Q: What is the target, and where does the binder sit?

A: The target is 2-hydroxyisocaproyl-CoA dehydratase activator, possibly just one domain of it. A nanobody is modelled against a site that combines the N-terminus, an acidic stretch of loops with adjoining helix and strand, and the C-terminal helix. All structures and binding effects discussed here are computed, and none is measured.

Q: The target sequence is: MPLTAGIDIGSTYTKAVIAAEDGTILSKAIQPTGFRLGEAADRVYREALEQAGLEPGDVDYVVATGFGRHQNEISDLKVTDLTAAARGVRMLFPDTRTILDVGGQTMKASKIGPDGKVKSFRLNDKCAAGTGAFLEKTARYMGYSTLEIGPLVETSKDPVPISGVCAVFAESEVINHLSQGAAPADIMHGAIVSLVGRSVQLLKRVGMEPEFTLIGGILRFRRMVEVVKEHLRSPVNVPEGDLVQFVPALGAAVLGQQRLRKLQEEAA

The starting nanobody, our first template, is: EVQLVESGGGLVQAGESLRLSCAASGSISNILAMGWYRQPPGKQREGVAAIRVAGKEWYAESVKGRFAISKANAKNTVYLQMNSLRPEDTAVYYCKVSAAGVVYWGQGTQVTVSS

Folding the sequences together gives this model.
């Protein structure tokens, strides 16, 4: 049974997935990217191999994706993160037409056609308040770690309005609310509402239509998913557990399986 | 029936070289990867080197810089050049070929390195 790996070298986190031909996930690994992209890819791939009890020679094909995809010596093929995400989403949720991917430094909205291909997309760059970094920075100002965001926001009853257009203006609003005695949970909840509002605008620009699938590590917070559902007035697909962070890596691994089948057909 | 036939093993002194070869007999197409594993006395089989269809090579840390894997696609043959051999390299060496979703193993060839 062919084994393939997908390595998603993201700006904040680097992820690896090892998968079998039938889509079975043998392992998932994630580590901070840092500034040495090739080393991050090496570390996360080694961890994924060890987790699965595999050696590098046991993996038949490796596909890299993410913004850092060209900065590794492991992969046989490199694909864009939009392509990898679309493939991973369609494997998990075949009826998906619209994908929202909220990463640490980038938000992406894409529409995929009946054939599973990306038809249009919109990006929000890392300087905007529409990324996971904004939520992490907001939490840090209030003395909370990233892991504390979910539990903290669950105690909120009323989100504080945050209207800043960019991270700098939103930061000033957070500081202002803190100085006026607003509860940290309500501030964090307001930051989520603000991020989701930007997300919906991006989705509108891409020509969104159901079904919707949400990916990216930040969307694992239950309150975040609730706010998205409310804004879309629609059910939404969310990959189970921590899988929300691994969808592009899974998609890359699956594209590796497709590539192997094509190479076998061409050799025949 | 596909069979992998290994050759080139034997007894050598430390510091010497050996070249292993592994040829696929029968009709085999769509090779995805080829490689070498070894089983030292009293230990589990471990990976040594591999080469994927796209040309990417991999080496275990213990053999990096001393061993070199190569292939001859027209002959469905994989080679392992083993230089600067050490007693620790003593093992039965197995050829592995991954093709068409099937993994094939050779019968093994003994490599013994005396000090």
């Amino acid at each position: 049974m062919p084994l393939t790996a997908g390595i998603d070298i993201g700006s904040t986190y680097t992820k690896a997935v090892i998968a079998a031909e039938d889509g079975t996930i043998l392992s998932k690994a994630i580590q901070p990217t840092g500034f040495r992209l090739g080393e991050a890819a090496d570390r996360v791939y080694r961890e994924a191999l060890e987790q699965a009890g595999l050696e590098p020679g046991d993996v038949d094909y490796v596909v890299a994706t993410g913004f850092g995809r060209h900065q590794n010596e492991i992969s046989d093929l490199k694909v864009t993160d939009l392509t990898a995400a679309a493939r991973g989403v369609r494997m998990l949720f075949p009826d998906t037409r619209t994908i929202l991917d909220v990463g640490g430094q980038t938000m992406k909205a894409s529409k995929i056609g009946p054939d599973g291909k990306v038809k249009s997309f919109r990006l929000n760059d890392k300087c905007a308040a529409g990324t996971g970094a904004f939520l992490e920075k907001t939490a840090r100002y209030m003395g909370y770690s990233t892991l504390e965001i979910g539990p903290l926001v669950e105690t909120s009853k009323d989100p504080v309005p945050i209207s800043g257009v960019c991270a700098v203006f939103a930061e000033s609003e957070v500081i202002n609310h803190l100085s006026q005695g607003a509860a940290p949970a309500d501030i964090m909840h307001g930051a989520i509402v603000s991020l989701v509002g930007r997300s919906v605008q991006l989705l509108k620009r891409v020509g969104m239509e159901p079904e919707f699938t949400l990916i990216g590590g930040i969307l694992r917070f239950r309150r975040m998913v609730e706010v998205v559902k409310e804004h879309l007035r629609s059910p939404v697909n969310v990959p189970e557990g921590d899988l929300v962070q691994f969808v592009p890596a899974l998609g890359a691994a699956v594209l590796g399986q497709q590539r192997l089948r094509k190479l076998q057909e061409e050799a025949a | 029936e596909v069979q992998l036939v290994e050759s080139g093993g034997g007894l050598v002194q430390a510091g010497e070289s050996l070249r292993l070869s592994c040829a696929a007999s029968g009709s085999i197409s769509n090779i995805l990867a080829m490689g070498w594993y070894r089983q030292p006395p009293g230990k589990q089989r471990e990976g040594v080197a591999a080469i994927r269809v796209a040309g990417k090579e991999w080496y275990a840390e213990s053999v990096k810089g001393r061993f070199a894997i190569s292939k001859a696609n027209a002959k469905n043959t994989v080679y392992l050049q083993m230089n600067s051999l050490r007693p620790e390299d003593t093992a039965v060496y197995y050829c592995k070929v991954s093709a068409a979703g099937v993994v094939y193993w050779g019968q093994g060839t003994q490599v013994t390195v005396s000090s």

Numbering runs sequentially along each chain, with no antibody scheme. What does p.Lys56Val in the binder's CDR2 do?

A: Predicted binding is weaker. Lys56 forms a salt bridge with target Glu73, hydrogen-bonds to its backbone and lies against Ile74. Valine's short, uncharged side chain can make neither polar link, a likely cause of the loss. This design cannot be placed reliably on the target, so its new contacts are unknown. The template keeps lysine.

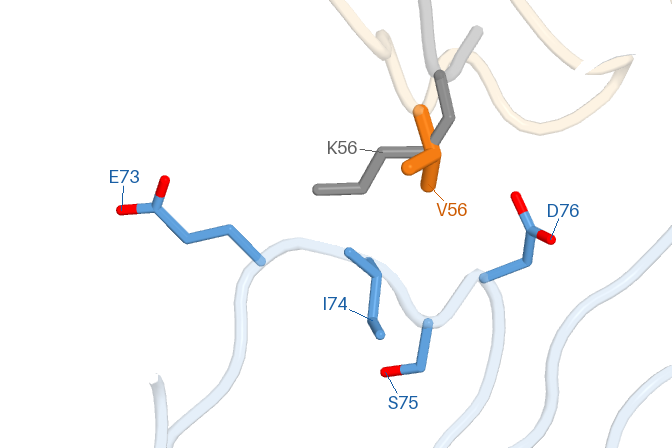
The p.Lys56Val substitution near target Glu73, Ile74 and Asp76, with the old side chain gray, the new one orange and target residues blue. Each close-up shows one of several predicted models, with close polar atoms joined by dashes; the discussion ignores those that don't recur across predictions.

Q: What about p.Asn30Thr in CDR1?

A: Predicted affinity rises. Both asparagine and threonine rest against Gln264 in the target's C-terminal helix, so the contacts offer no clear explanation. Threonine's compact, branched shape may simply fit the helix surface better. This design becomes the template.

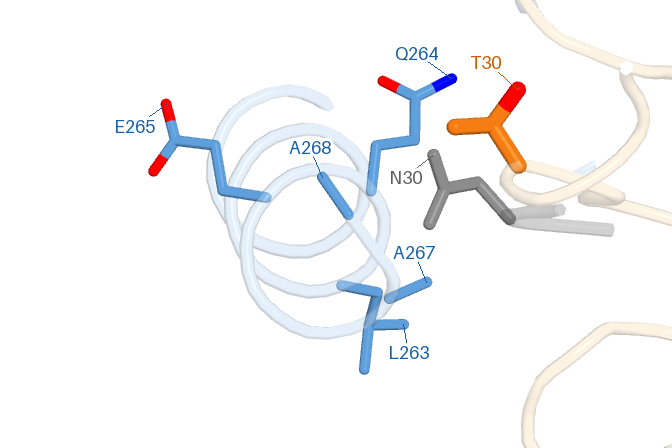
The p.Asn30Thr substitution beside target Leu263, Gln264 and Ala267.

Q: How does p.Ser98Phe in CDR3 fare?

A: It is expected to reduce affinity. Ser98 hydrogen-bonds to target Asp60. Phenylalanine gives up that bond and settles against target Pro2 and Leu260, while binder Leu32 loses contact with those two residues and Asp60. The ring seems to displace an existing hydrophobic contact while depriving a carboxylate of a partner. Serine stays.

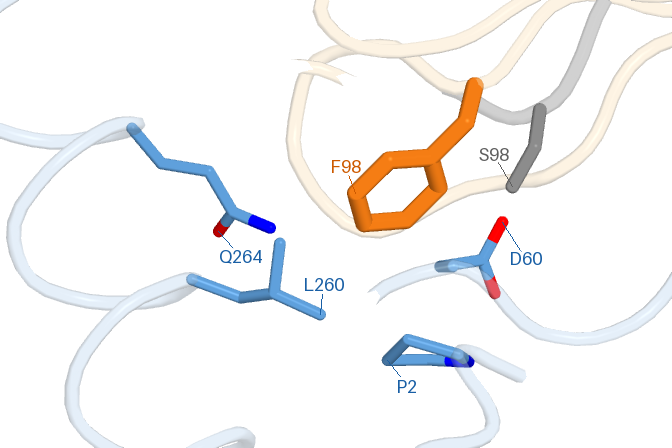
The p.Ser98Phe substitution among target Pro2, Asp60, Leu260 and Gln264.

Q: And p.Ala50Val in CDR2?

A: Predicted affinity is lower. Ala50 only grazes target Gly57. Valine makes fuller contact there, but the binder's framework residue Tyr37 loses its hydrogen bond to target Asp58. The added bulk may shift the neighboring surfaces out of alignment, and the template is unchanged.

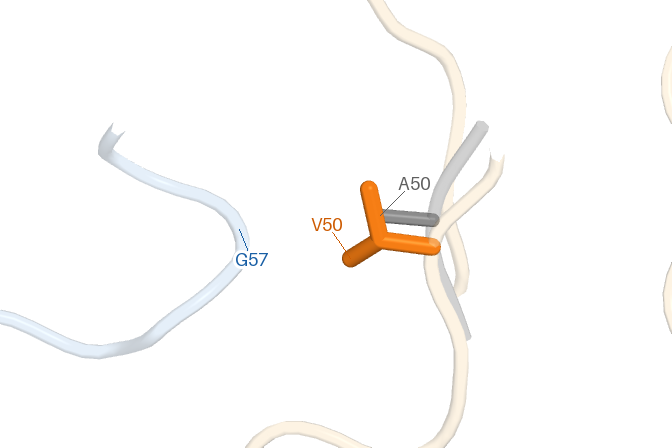
The p.Ala50Val substitution next to target Gly57.

Q: What happens when p.Ser29Lys in CDR1 is combined with p.Val53Ile in CDR2?

A: Predicted binding is stronger. Neither serine nor lysine at position 29 has a lasting contact with the target. Ile53 meets target Tyr61 and Leu263, just as valine does. Its extra carbon could fill that hydrophobic patch better, or lysine could complement the acidic site from a distance, but this design cannot separate the two effects. Both substitutions enter the template.

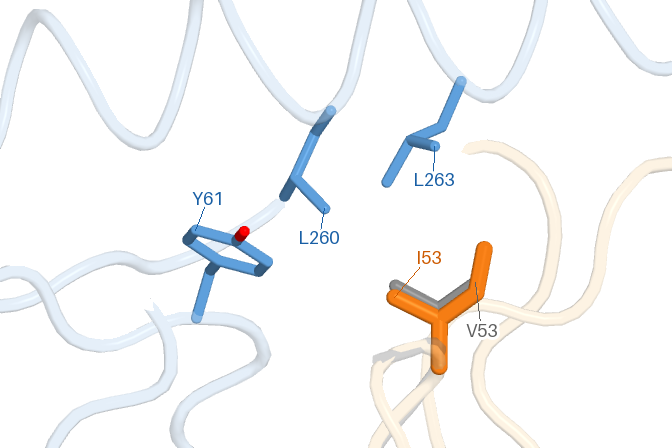
The p.Val53Ile substitution near target Tyr61, Leu260 and Leu263.

Q: What about p.Leu32Phe in CDR1 together with p.Arg52Phe in CDR2?

A: Predicted affinity falls sharply. In the template, Leu32 nestles among target Pro2, Asp60, Leu260 and Gln264. Arg52 lies against target Asp60 and Val62, forms a salt bridge with Asp76 and hydrogen-bonds to the Ile74 backbone. With two phenylalanines, no dependable arrangement of the complex emerges. Lost charge pairing and crowding are both plausible causes, though neither substitution can be blamed individually. Neither is kept.

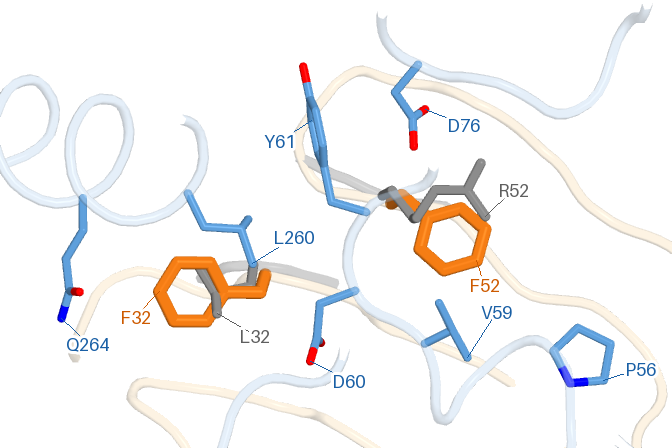
The p.Leu32Phe and p.Arg52Phe substitutions with target residues including Asp60, Asp76, Leu260 and Gln264.

Q: How does p.Ser98Ala in CDR3 compare with the template?

A: Predicted binding is much weaker. Removing the hydroxyl removes the hydrogen bond to target Asp60, which alanine only brushes. In the framework, Gly47 gains a backbone hydrogen bond to target Glu55 as Tyr37 loses contact with it. Since phenylalanine also lowers predicted affinity here, Asp60 appears to need a polar partner. The template retains serine.

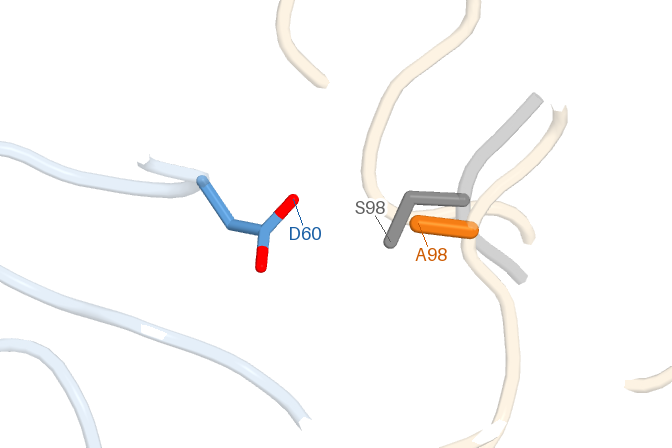
The p.Ser98Ala substitution opposite target Asp60.

Q: What does p.Thr30Glu in CDR1 do?

A: It is expected to reduce affinity substantially. In the current template, Thr30 sits against target Gln264 and Ala267, whereas glutamate keeps only a glancing contact with Gln264. A long, charged side chain probably fits this helix face poorly, and its negative charge may be unwelcome near an acidic site. Threonine remains.

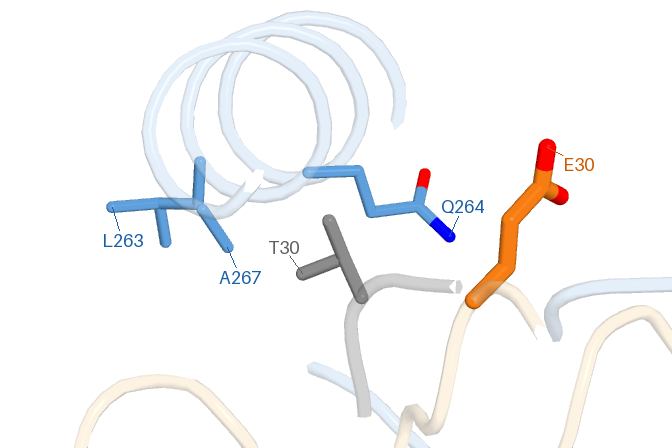
The p.Thr30Glu substitution beside target Leu263, Gln264 and Ala267.

Q: And p.Lys56Arg in CDR2?

A: Predicted affinity is about the same. Arginine preserves the salt bridge to target Glu73 and the hydrogen bond to its backbone. It adds a bond to the Ser75 backbone, but loses contact with Ile74 and approaches the target's positively charged Lys78. These effects may cancel, and the template keeps lysine.

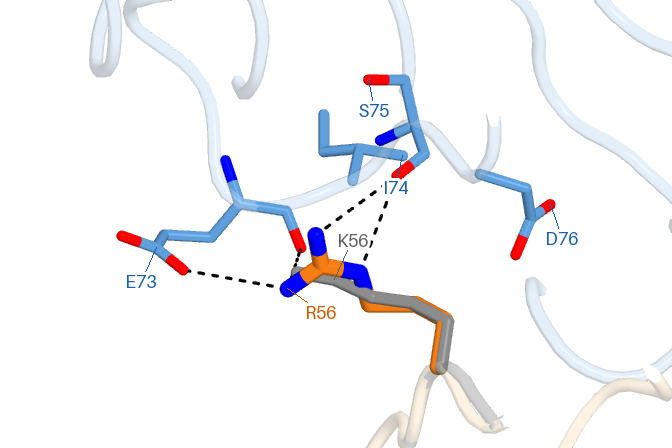
The p.Lys56Arg substitution alongside target Glu73, Ile74, Ser75 and Asp76.

Q: What is the effect of p.Ser98Arg in CDR3?

A: It is expected to enhance affinity. Serine's hydrogen bond to target Asp60 gives way to a salt bridge, and arginine also reaches target Asp58, lying against it and bonding to its backbone. Binder Tyr37 loses its contacts with Glu55 and Asp58, and binder Ile53 loses Tyr61. A long, positive side chain serving two acidic residues apparently outweighs those losses. This design is the new template.

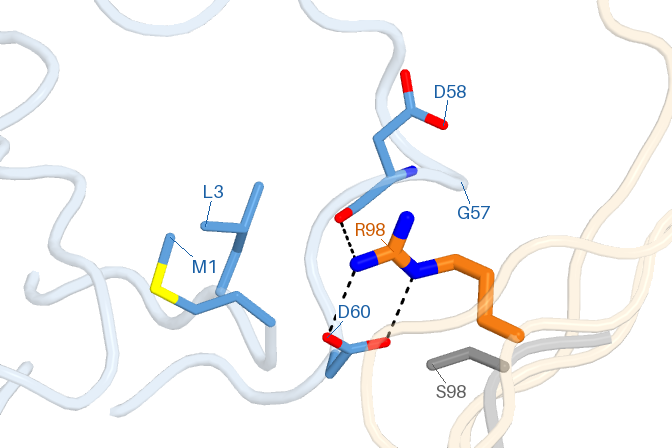
The p.Ser98Arg substitution near target Met1, Asp58 and Asp60.

Q: How does p.Lys29Thr in CDR1 with p.Ala54Ser in CDR2 turn out?

A: Predicted binding is essentially unchanged. Position 29 still has no persistent target contact. Ser54 keeps alanine's contact with target Asp76 and adds a hydrogen bond to it. Binder Tyr37 regains its bond to Asp58, while the backbone bond between binder Gly101 and target Met1 disappears. The pair is not carried forward.

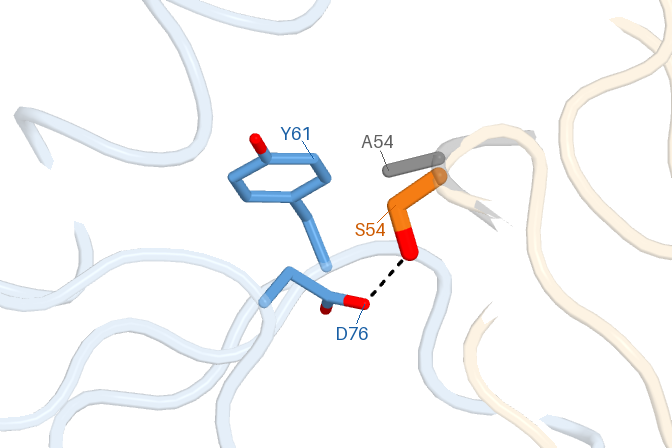
The p.Ala54Ser substitution of this paired design, near target Tyr61 and Asp76.

Q: And p.Ala54Ser alone?

A: Predicted affinity again holds level. Serine bonds to target Asp76, Tyr37 bonds to target Asp58, and Ile53 recovers target Tyr61. The contacts don't explain why nothing is gained, though a new hydrogen bond may only repay the cost of shedding water. Comparison with the paired design suggests that lysine versus threonine at position 29 matters little. Alanine stays.

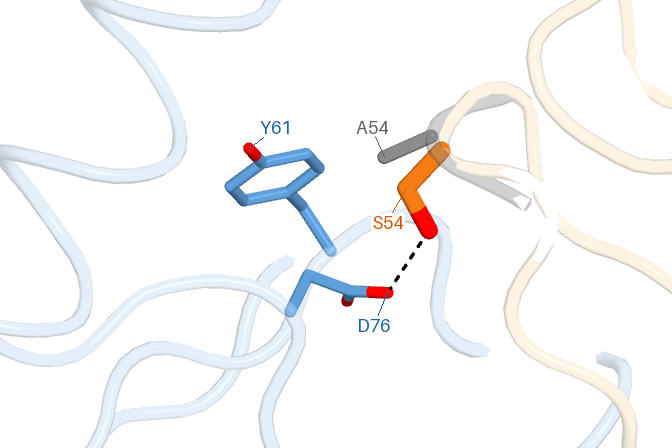
The lone p.Ala54Ser substitution beside target Tyr61 and Asp76.

Q: What does p.Lys56Val do in the present template?

A: Predicted affinity falls. Valine rests against target Asp76, giving up lysine's links to Glu73 and Ile74. Binder Ile53 and Arg98 gain contact with Tyr61 and Asp60 respectively, while Leu32 loses Gln264. Given that arginine is tolerated at position 56, a positive charge able to reach Glu73 seems to be what matters. Lysine is retained.

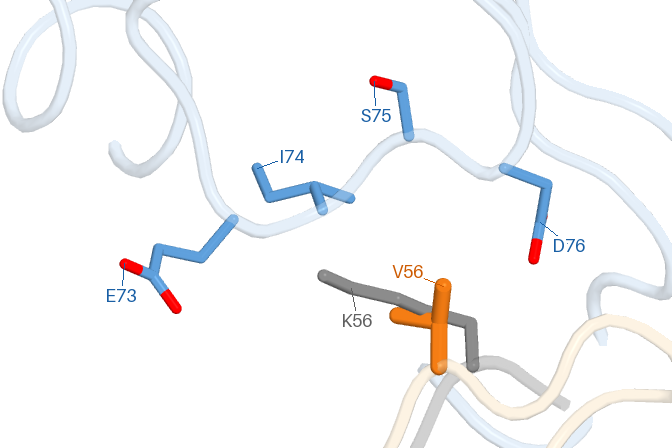
The p.Lys56Val substitution near target Glu73, Ile74, Ser75 and Asp76.

Q: What about p.Ala54Val in CDR2?

A: Predicted affinity is far lower. Valine touches target Asp76 as alanine does, but binder Lys56 loses its salt bridge to Glu73 and Arg52 loses contact with Val62. New hydrogen bonds from Tyr37 to target Asp58 and from Arg98 to the target's Met1 backbone do not compensate, nor does closer contact between Arg98 and Asp60. Since serine is tolerated, branched bulk probably disturbs the neighboring CDR2 residues. The template keeps alanine.

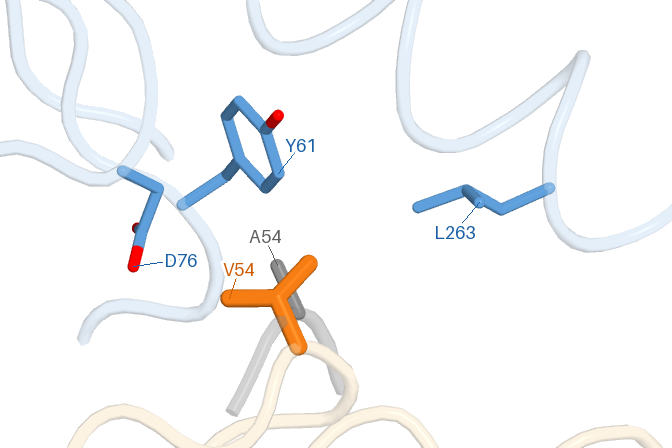
The p.Ala54Val substitution among target Tyr61, Asp76 and Leu263.

Q: Which design is best overall?

A: The one carrying p.Ser29Lys, p.Asn30Thr, p.Val53Ile and p.Ser98Arg. Its predicted binding is much stronger than the starting nanobody's, and its interface is modelled with confidence.

Its sequence is: EVQLVESGGGLVQAGESLRLSCAASGSIKTILAMGWYRQPPGKQREGVAAIRIAGKEWYAESVKGRFAISKANAKNTVYLQMNSLRPEDTAVYYCKVRAAGVVYWGQGTQVTVSS

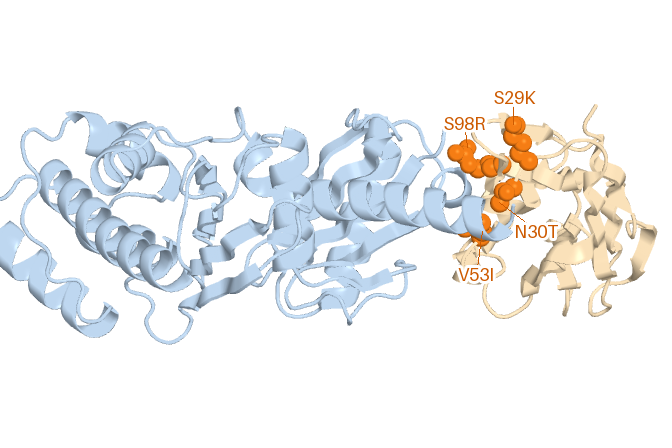
The whole final complex, with the target pale blue, the binder pale orange and side chains that differ from the start shown as orange spheres.

Q: What does this target want from a binder?

A: The predictions favor positive side chains facing its acidic residues: Arg98 for target Asp60 and Asp58, and lysine or arginine at position 56 for Glu73. The final model also pairs binder Arg52 with Asp76 and Lys96 with Asp58, though neither is tested alone.

Around those charges, the predictions favor modest side chains: threonine at position 30 against Gln264, and alanine or serine at 54 beside Asp76. Binder Leu32 against Pro2 and Leu260, Ile53 against Leu263 and Trp58 against Pro56 supply hydrophobic contact, and Gly101 bonds to the target's Met1 backbone.

They disfavor valine at binder positions 50, 54 and 56, glutamate at 30, alanine or phenylalanine at 98, and paired phenylalanines at 32 and 52. Added contact tends not to improve predicted affinity when it costs one of the target's acidic residues a polar partner and supplies no replacement.